A nanobody against a bacterial DUF4911 domain-containing protein

The surface this nanobody covered was mostly one face of a helix, where acidic side chains flanked a glutamine, a serine and a pair of leucines. Beside it lay a short loop bearing a tyrosine and an aspartate. Both belonged to our target, a DUF4911 domain-containing protein from bacteria.

Here is the target's sequence: MSPSHEKGTAFESSVIAIPPARIAEFKAIIESYDNLATLRTEDPRRHHLRLYFASDQKDTVNQLIESLRERFEIRRLL

And here is the starting nanobody: QVQLVESGGGLVQAGGSLRLSCAASGYISGILSMGWYRQAPGKERELVAGITSFLGTTYYADSVKGRFTISRDNAKNTVYLQMNSLKPEDTAVYYCAALVLGRRPKLYWGQGTQVTVSS

This is the structural model for those sequences.
Amino acid sequence: MSPSHEKGTAFESSVIAIPPARIAEFKAIIESYDNLATLRTEDPRRHHLRLYFASDQKDTVNQLIESLRERFEIRRLL
Amino acid sequence: QVQLVESGGGLVQAGGSLRLSCAASGYISGILSMGWYRQAPGKERELVAGITSFLGTTYYADSVKGRFTISRDNAKNTVYLQMNSLKPEDTAVYYCAALVLGRRPKLYWGQGTQVTVSS
Repeated sequence: MSPSHEKGTAFESSVIAIPPARIAEFKAIIESYDNLATLRTEDPRRHHLRLYFASDQKDTVNQLIESLRERFEIRRLL
Repeated sequence: QVQLVESGGGLVQAGGSLRLSCAASGYISGILSMGWYRQAPGKERELVAGITSFLGTTYYADSVKGRFTISRDNAKNTVYLQMNSLKPEDTAVYYCAALVLGRRPKLYWGQGTQVTVSS
């Protein structure tokens, strides 16, 4: 059993699309949580965002995104 | 802080139905959403259905849309997964999970219940 705190903990990402008007609010919500996920612009022209998270947070991040999906009109791309 | 108890798993023939239950206790006021996951041998665990606590907004994985229905009974703090038209590929251990808010959102997990669909 490997501790999730070890250096070299695997990171994963997910790519989503959010309407441009909703991005700032979504980002504020995600970044309000301690060490959950980092948002980066994947394609600024297409308004694609990439979420980065540790592999041991994959289910938590995924369920959070699905819980917000209708509110933010999120589309999963990758 | 949150306890989840699943029930309703079992053996069923293809085309049949099962209803899973997940009763929540403890710090239930902090639950944002409840989800059902499944994990087949040799595969990654996947979220197959979810329901939010306040509005009851639902989510379904594409593989189960139209066959599975998630619902909740707030008086019993219980979430149900009605599984119809079951296929052998639905065979898995099914887990209930509650997403609890805080400074960092966290999932609490049930023990899992086996669902086996014979052909």

Every structure and binding outcome here was estimated by computation, and none was measured. Residues are numbered sequentially along each chain, without an antibody numbering scheme.

At the start, the binder's Ser33, Tyr37, Leu47, Leu99 and Leu107 surrounded target Gln63, while its third binding loop, CDR3, reached across to the target's loop. Each round mutated the working design, meaning the best so far, and was judged against it.

Round one paired T57N with R103G, and computed binding went down. Binder Thr57, in CDR2, had rested on target Glu70, and Arg103, in CDR3, had held target Asp34 by a salt bridge and a backbone hydrogen bond. The variant could not be placed reliably, but glycine would remove that charge and might loosen the loop.

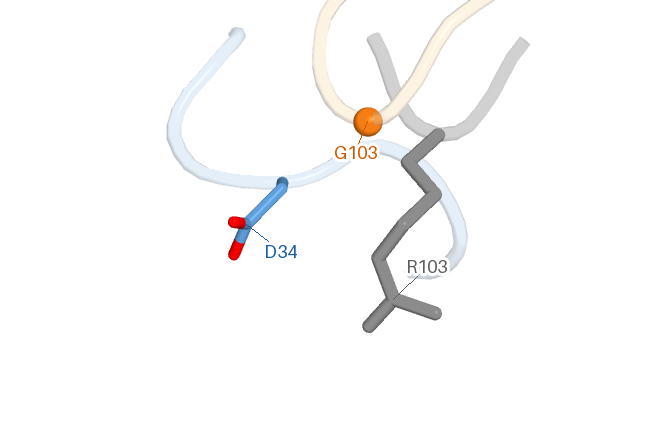
R103G beside target Asp34, with the old side chain in gray, the new one in orange and the target's residues in blue. Each close-up shows one of several predicted models, with close polar atoms joined by dashes; the description keeps to bonds found in a majority of the models.

Round two combined T57N with P105A and was predicted to be beneficial. Binder Asn57 still touched target Glu70, and Ala105 sat against target Tyr33 and Leu36 as proline had, so the contacts did not explain the gain. With T57N in both rounds, suspicion for the earlier loss fell on R103G. This became the working design.

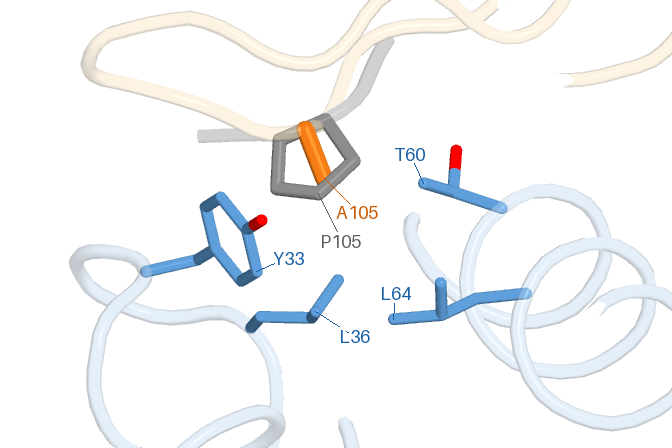
P105A among target Tyr33, Leu36, Thr60 and Leu64.

With L101W and K106R in round three, computed binding fell sharply. In CDR3, Leu101 had lain against target Tyr33, while Lys106 only grazed target Thr60. No dependable pose emerged, though tryptophan may have been too bulky for the leucine's place.

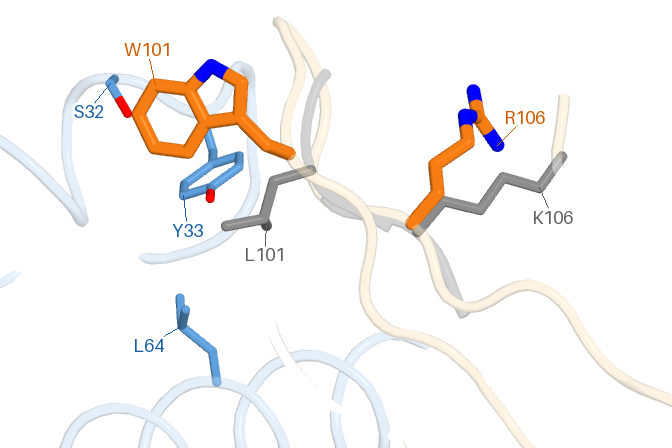
L101W and K106R with target Ser32, Tyr33 and Leu64.

Round four tried M34I with K106R, and computed binding went up. Before and after, binder position 34, in CDR1, only brushed target Gln63, and position 106 only brushed target Thr60. However, the backbone of binder Ala97 gained a hydrogen bond to Gln63, perhaps through a small shift in packing. Both mutations were kept, which also made tryptophan the likelier culprit in round three.

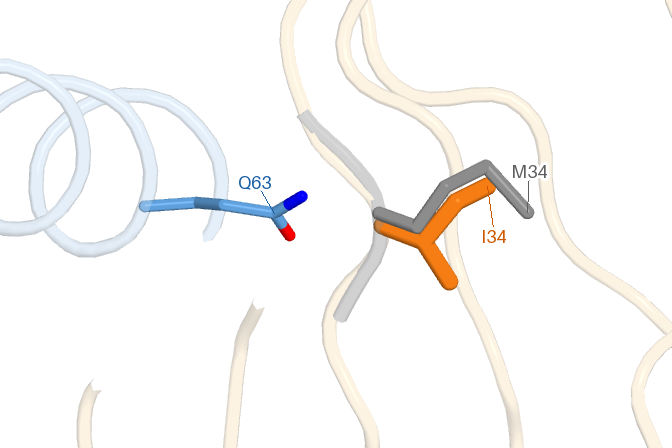
M34I near target Gln63.

L32Y and N57S came in round five and were predicted to be beneficial. Binder Leu32 had touched target Ser67, and the longer tyrosine reached Leu68 as well. Binder Ser57 gave target Glu70 a hydrogen bond where asparagine had merely leaned on it, a natural pairing of hydroxyl and carboxylate. Binder Leu101 also picked up target Leu64. Either mutation could have been responsible, and both were carried forward.

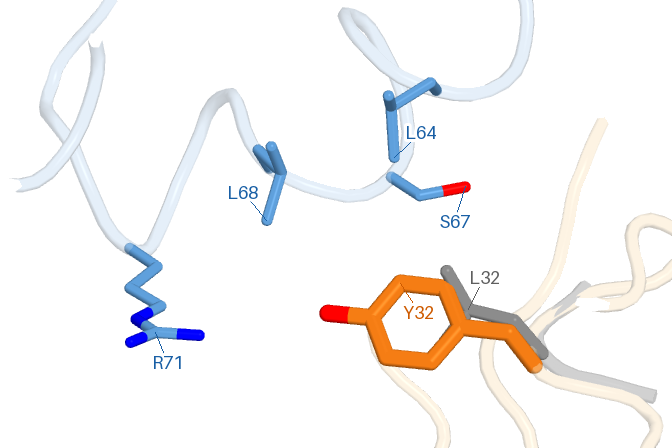
L32Y with target Leu64, Ser67, Leu68 and Arg71.

Round six, L101F with L107A, was predicted to be strongly deleterious. Binder Leu101 had spanned target Tyr33 and Leu64, and Leu107 had covered target Asp59, Thr60 and Gln63. The new arrangement was uncertain. A rigid ring may have crowded the first site, or alanine may have left a hollow at the second.

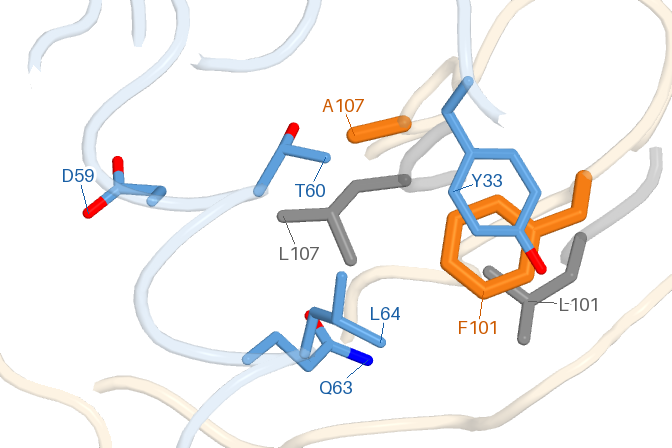
L101F and L107A with target Tyr33, Asp59, Thr60, Gln63 and Leu64.

Round seven introduced Y59P and L99R, and computed binding dropped steeply. Binder Tyr59 had lain along target Glu66, and Leu99 against target Gln63 and Leu64. Without a trustworthy pose, we can only infer that arginine put a charge in a snug central site, or that proline distorted the CDR2 backbone.

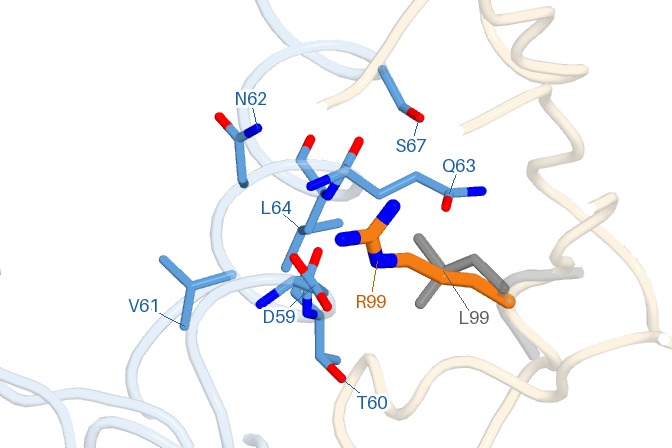
L99R, laid onto the earlier design's pose, with target residues including Thr60, Gln63 and Leu64.

In round eight, Y32F and L107F sent computed binding far down. Both phenylalanines kept their predecessors' partners, and binder Phe32 even added target Leu64. Elsewhere, though, binder Tyr37 and Arg103 lost hydrogen bonds to the backbones of target Asp59 and Asp34, and binder Leu101 left Leu64. One reading is that the larger residue at 107 pushed the surfaces apart, although the missing tyrosine hydroxyl could also have mattered.

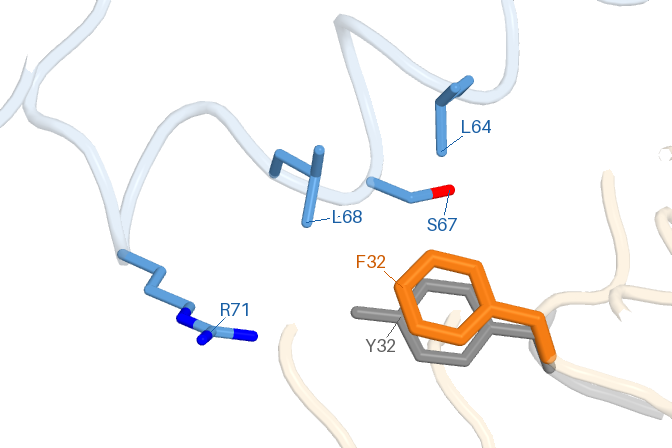
Y32F with target Leu64, Ser67, Leu68 and Arg71.

G35Y and A105Y, in round nine, were predicted to be highly deleterious. Binder Gly35 had been just within reach of target Gln63, and Ala105 had nestled against target Tyr33 and Leu36. The model gave no clear placement, and either site may have lacked room for a tyrosine.

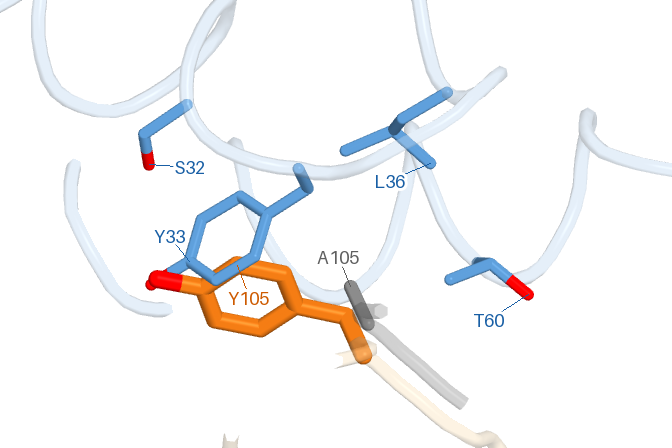
A105Y, laid onto the earlier design's pose, with target Ser32, Tyr33, Leu36 and Thr60.

Round ten made R106W and L107V, and computed binding went down. Binder position 106 remained at the fringe of target Thr60. Val107 kept Thr60 but lost target Asp59 and Gln63, suggesting that valine was too short to span this stretch of helix.

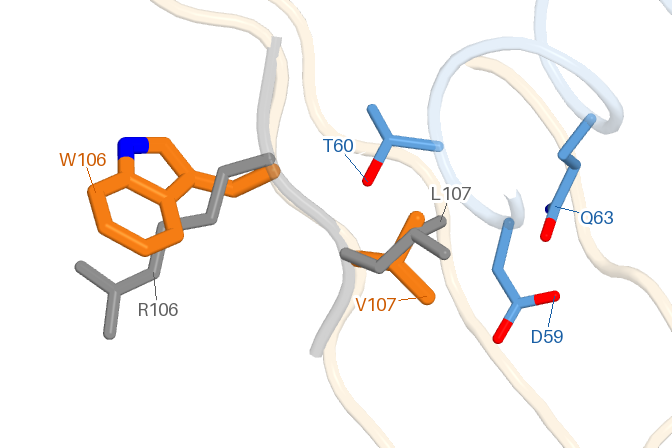
L107V and R106W with target Asp59, Thr60 and Gln63.

Round eleven restored two starting residues through Y32L and A105P, a combination predicted to be deleterious. Binder Leu32 no longer reached target Leu68, and binder Leu101 lost target Leu64, while proline kept alanine's partners. Thinner coverage of the helix's nonpolar patch was a plausible cause.

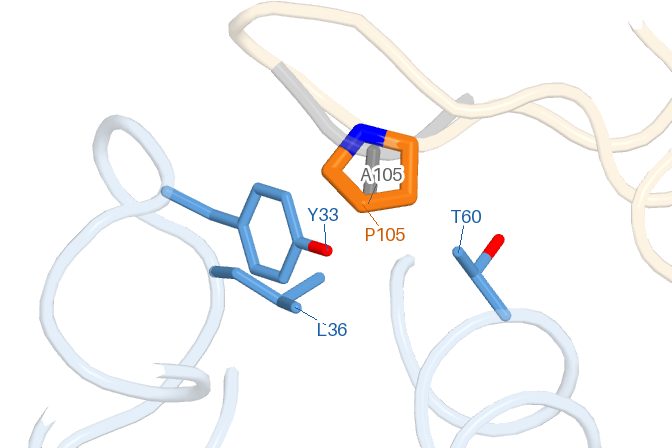
A105P with target Tyr33, Leu36 and Thr60.

After S33W and R104Y in round twelve, computed binding was far lower. Binder Ser33 had hydrogen-bonded to target Gln63 and Ser67, whereas Arg104 by now made only glancing contact with the target's loop. The variant's pose was unresolved, but a large ring replacing a small, well-connected hydroxyl seemed the likelier problem.

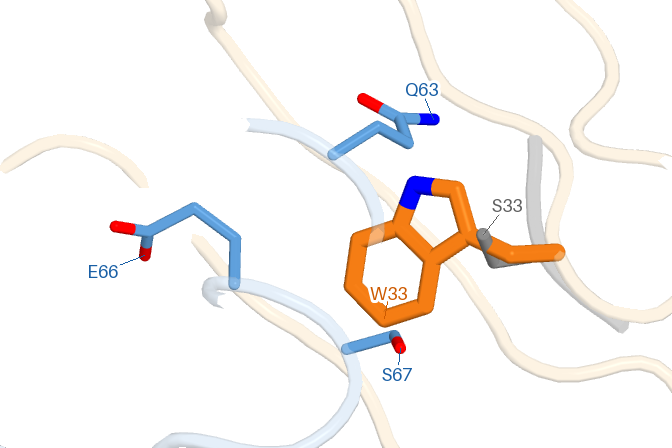
S33W with target Gln63, Glu66 and Ser67.

Round thirteen, Y59N with G102K, was predicted to be roughly neutral. Binder Asn59 stayed against target Glu66 and added a hydrogen bond to its backbone, possibly offsetting the lost ring. Binder Lys102, like the glycine, scarcely met target Tyr33. The working design stayed as it was.

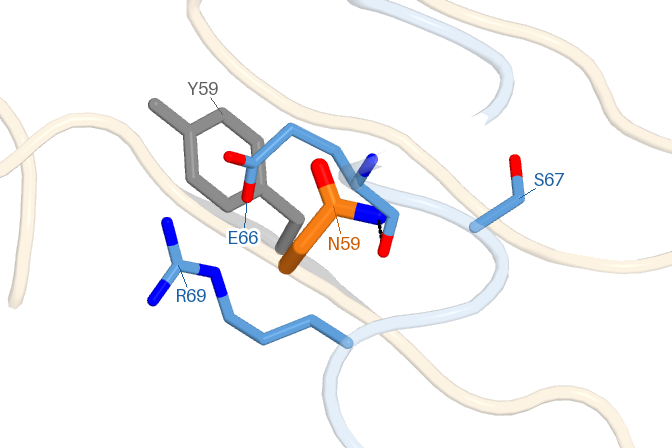
Y59N with target Glu66, Ser67 and Arg69.

Round fourteen brought S57H and L107T, and computed binding went down a long way. Binder His57 lost the hydrogen bond to target Glu70 and found no lasting partner. Thr107 hydrogen-bonded to target Thr60 but gave up leucine's broad packing. CDR1 changed too: Tyr32 traded target Leu68 for Leu64, and Ser33 lost its bond to target Ser67 and its backbone bond to Gln63. New contacts to Ser67 from binder Tyr32 and Tyr59 apparently did not compensate.

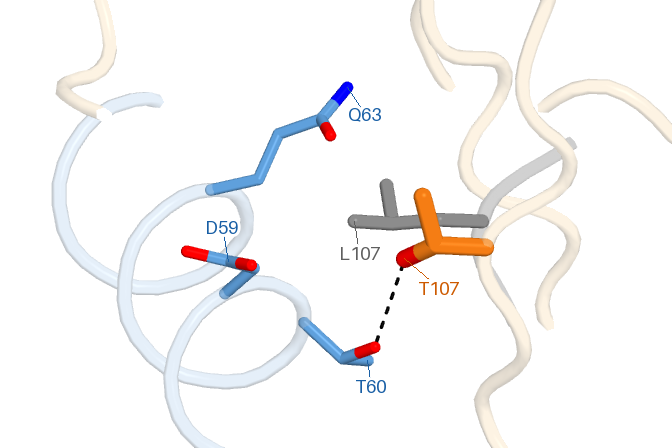
L107T with target Asp59, Thr60 and Gln63.

For R103L and R106G in round fifteen, the prediction was strongly deleterious. Binder Arg103 had by then held target Asp34 only backbone to backbone, and Arg106 had hardly touched the target. Those contacts explained little, and no reliable pose was found. Removing two positive charges near an acidic surface may have hurt, as may glycine's flexibility.

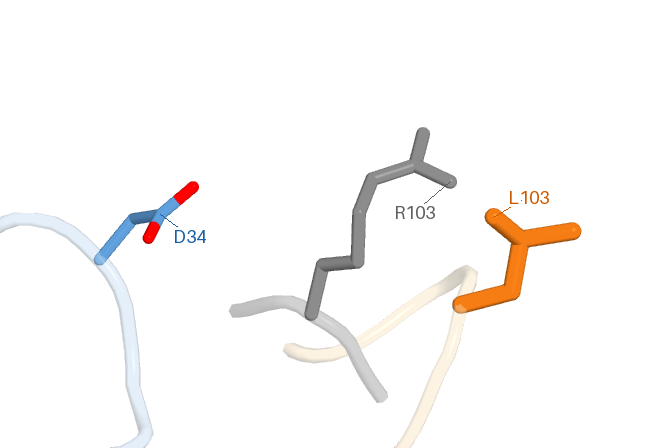
R103L, laid onto the earlier design's pose, beside target Asp34.

Round sixteen combined G30S with A105P, and computed binding was about unchanged. Binder position 30 had no stable contact either way. Pro105 kept target Tyr33 but lost Leu36, and binder Leu101 slipped off target Tyr33 and Leu64. That these losses cost so little hinted that Y32L had mattered more than A105P in round eleven. Neither mutation was kept.

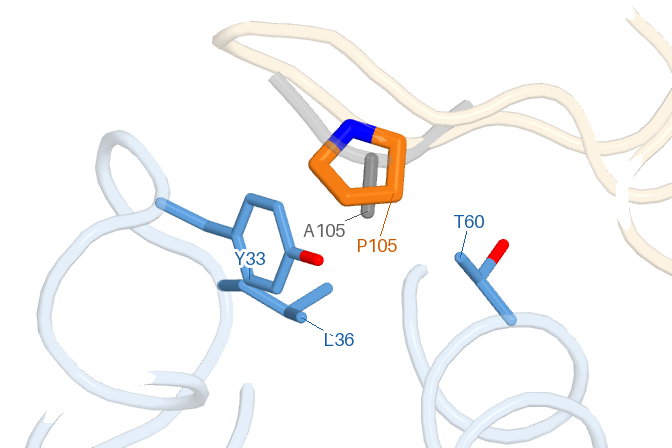
A105P beside target Tyr33, Leu36 and Thr60.

In round seventeen, S33A and Y59D lowered computed binding greatly. Alanine removed the binder hydroxyl that had served target Gln63 and Ser67, and aspartate put a negative charge where binder Tyr59 had met target Glu66. Lost hydrogen bonds and repulsion were both plausible, but the pose was too uncertain to tell.

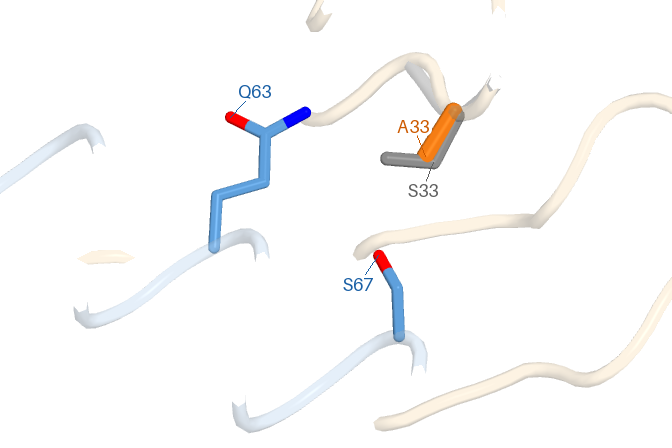
S33A, laid onto the earlier design's pose, with target Gln63 and Ser67.

The best design overall was therefore the one from round five. It differed from the start by L32Y, M34I, T57S, P105A and K106R, its computed binding was far higher, and its interface was predicted with confidence.

Here is its sequence: QVQLVESGGGLVQAGGSLRLSCAASGYISGIYSIGWYRQAPGKERELVAGITSFLGSTYYADSVKGRFTISRDNAKNTVYLQMNSLKPEDTAVYYCAALVLGRRARLYWGQGTQVTVSS

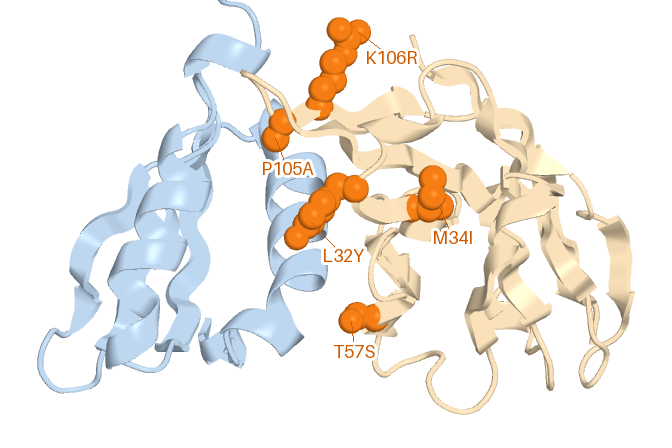
The whole final complex, with the target in pale blue, the binder in pale orange and the side chains that differ from the start as orange spheres.

So what did this target want from a binder? The predictions favored a close fit around target Gln63, with hydrogen bonds from binder Ser33, Tyr37 and the Ala97 backbone, and packing from binder leucines 47, 99 and 107. Every replacement of Leu107, whether smaller, larger or polar, came with lower computed binding, though always alongside another mutation. Framework Glu44 and Arg45 supplied salt bridges to target Lys58 and Asp59, but were never varied.

Toward the edges, the favored binder had a tyrosine at 32 to reach target Leu68, a small hydrogen-bond donor at 57 for target Glu70, and an arginine at 103 beside target Asp34. Against target Tyr33 it placed leucine at 101 and a compact residue at 105. With the caution that mutations always came in pairs, the predictions argued against large rings at binder positions 33, 35, 101 and 105, against a charge at 99, against proline or an acid at 59, and against stripping positive charge from CDR3.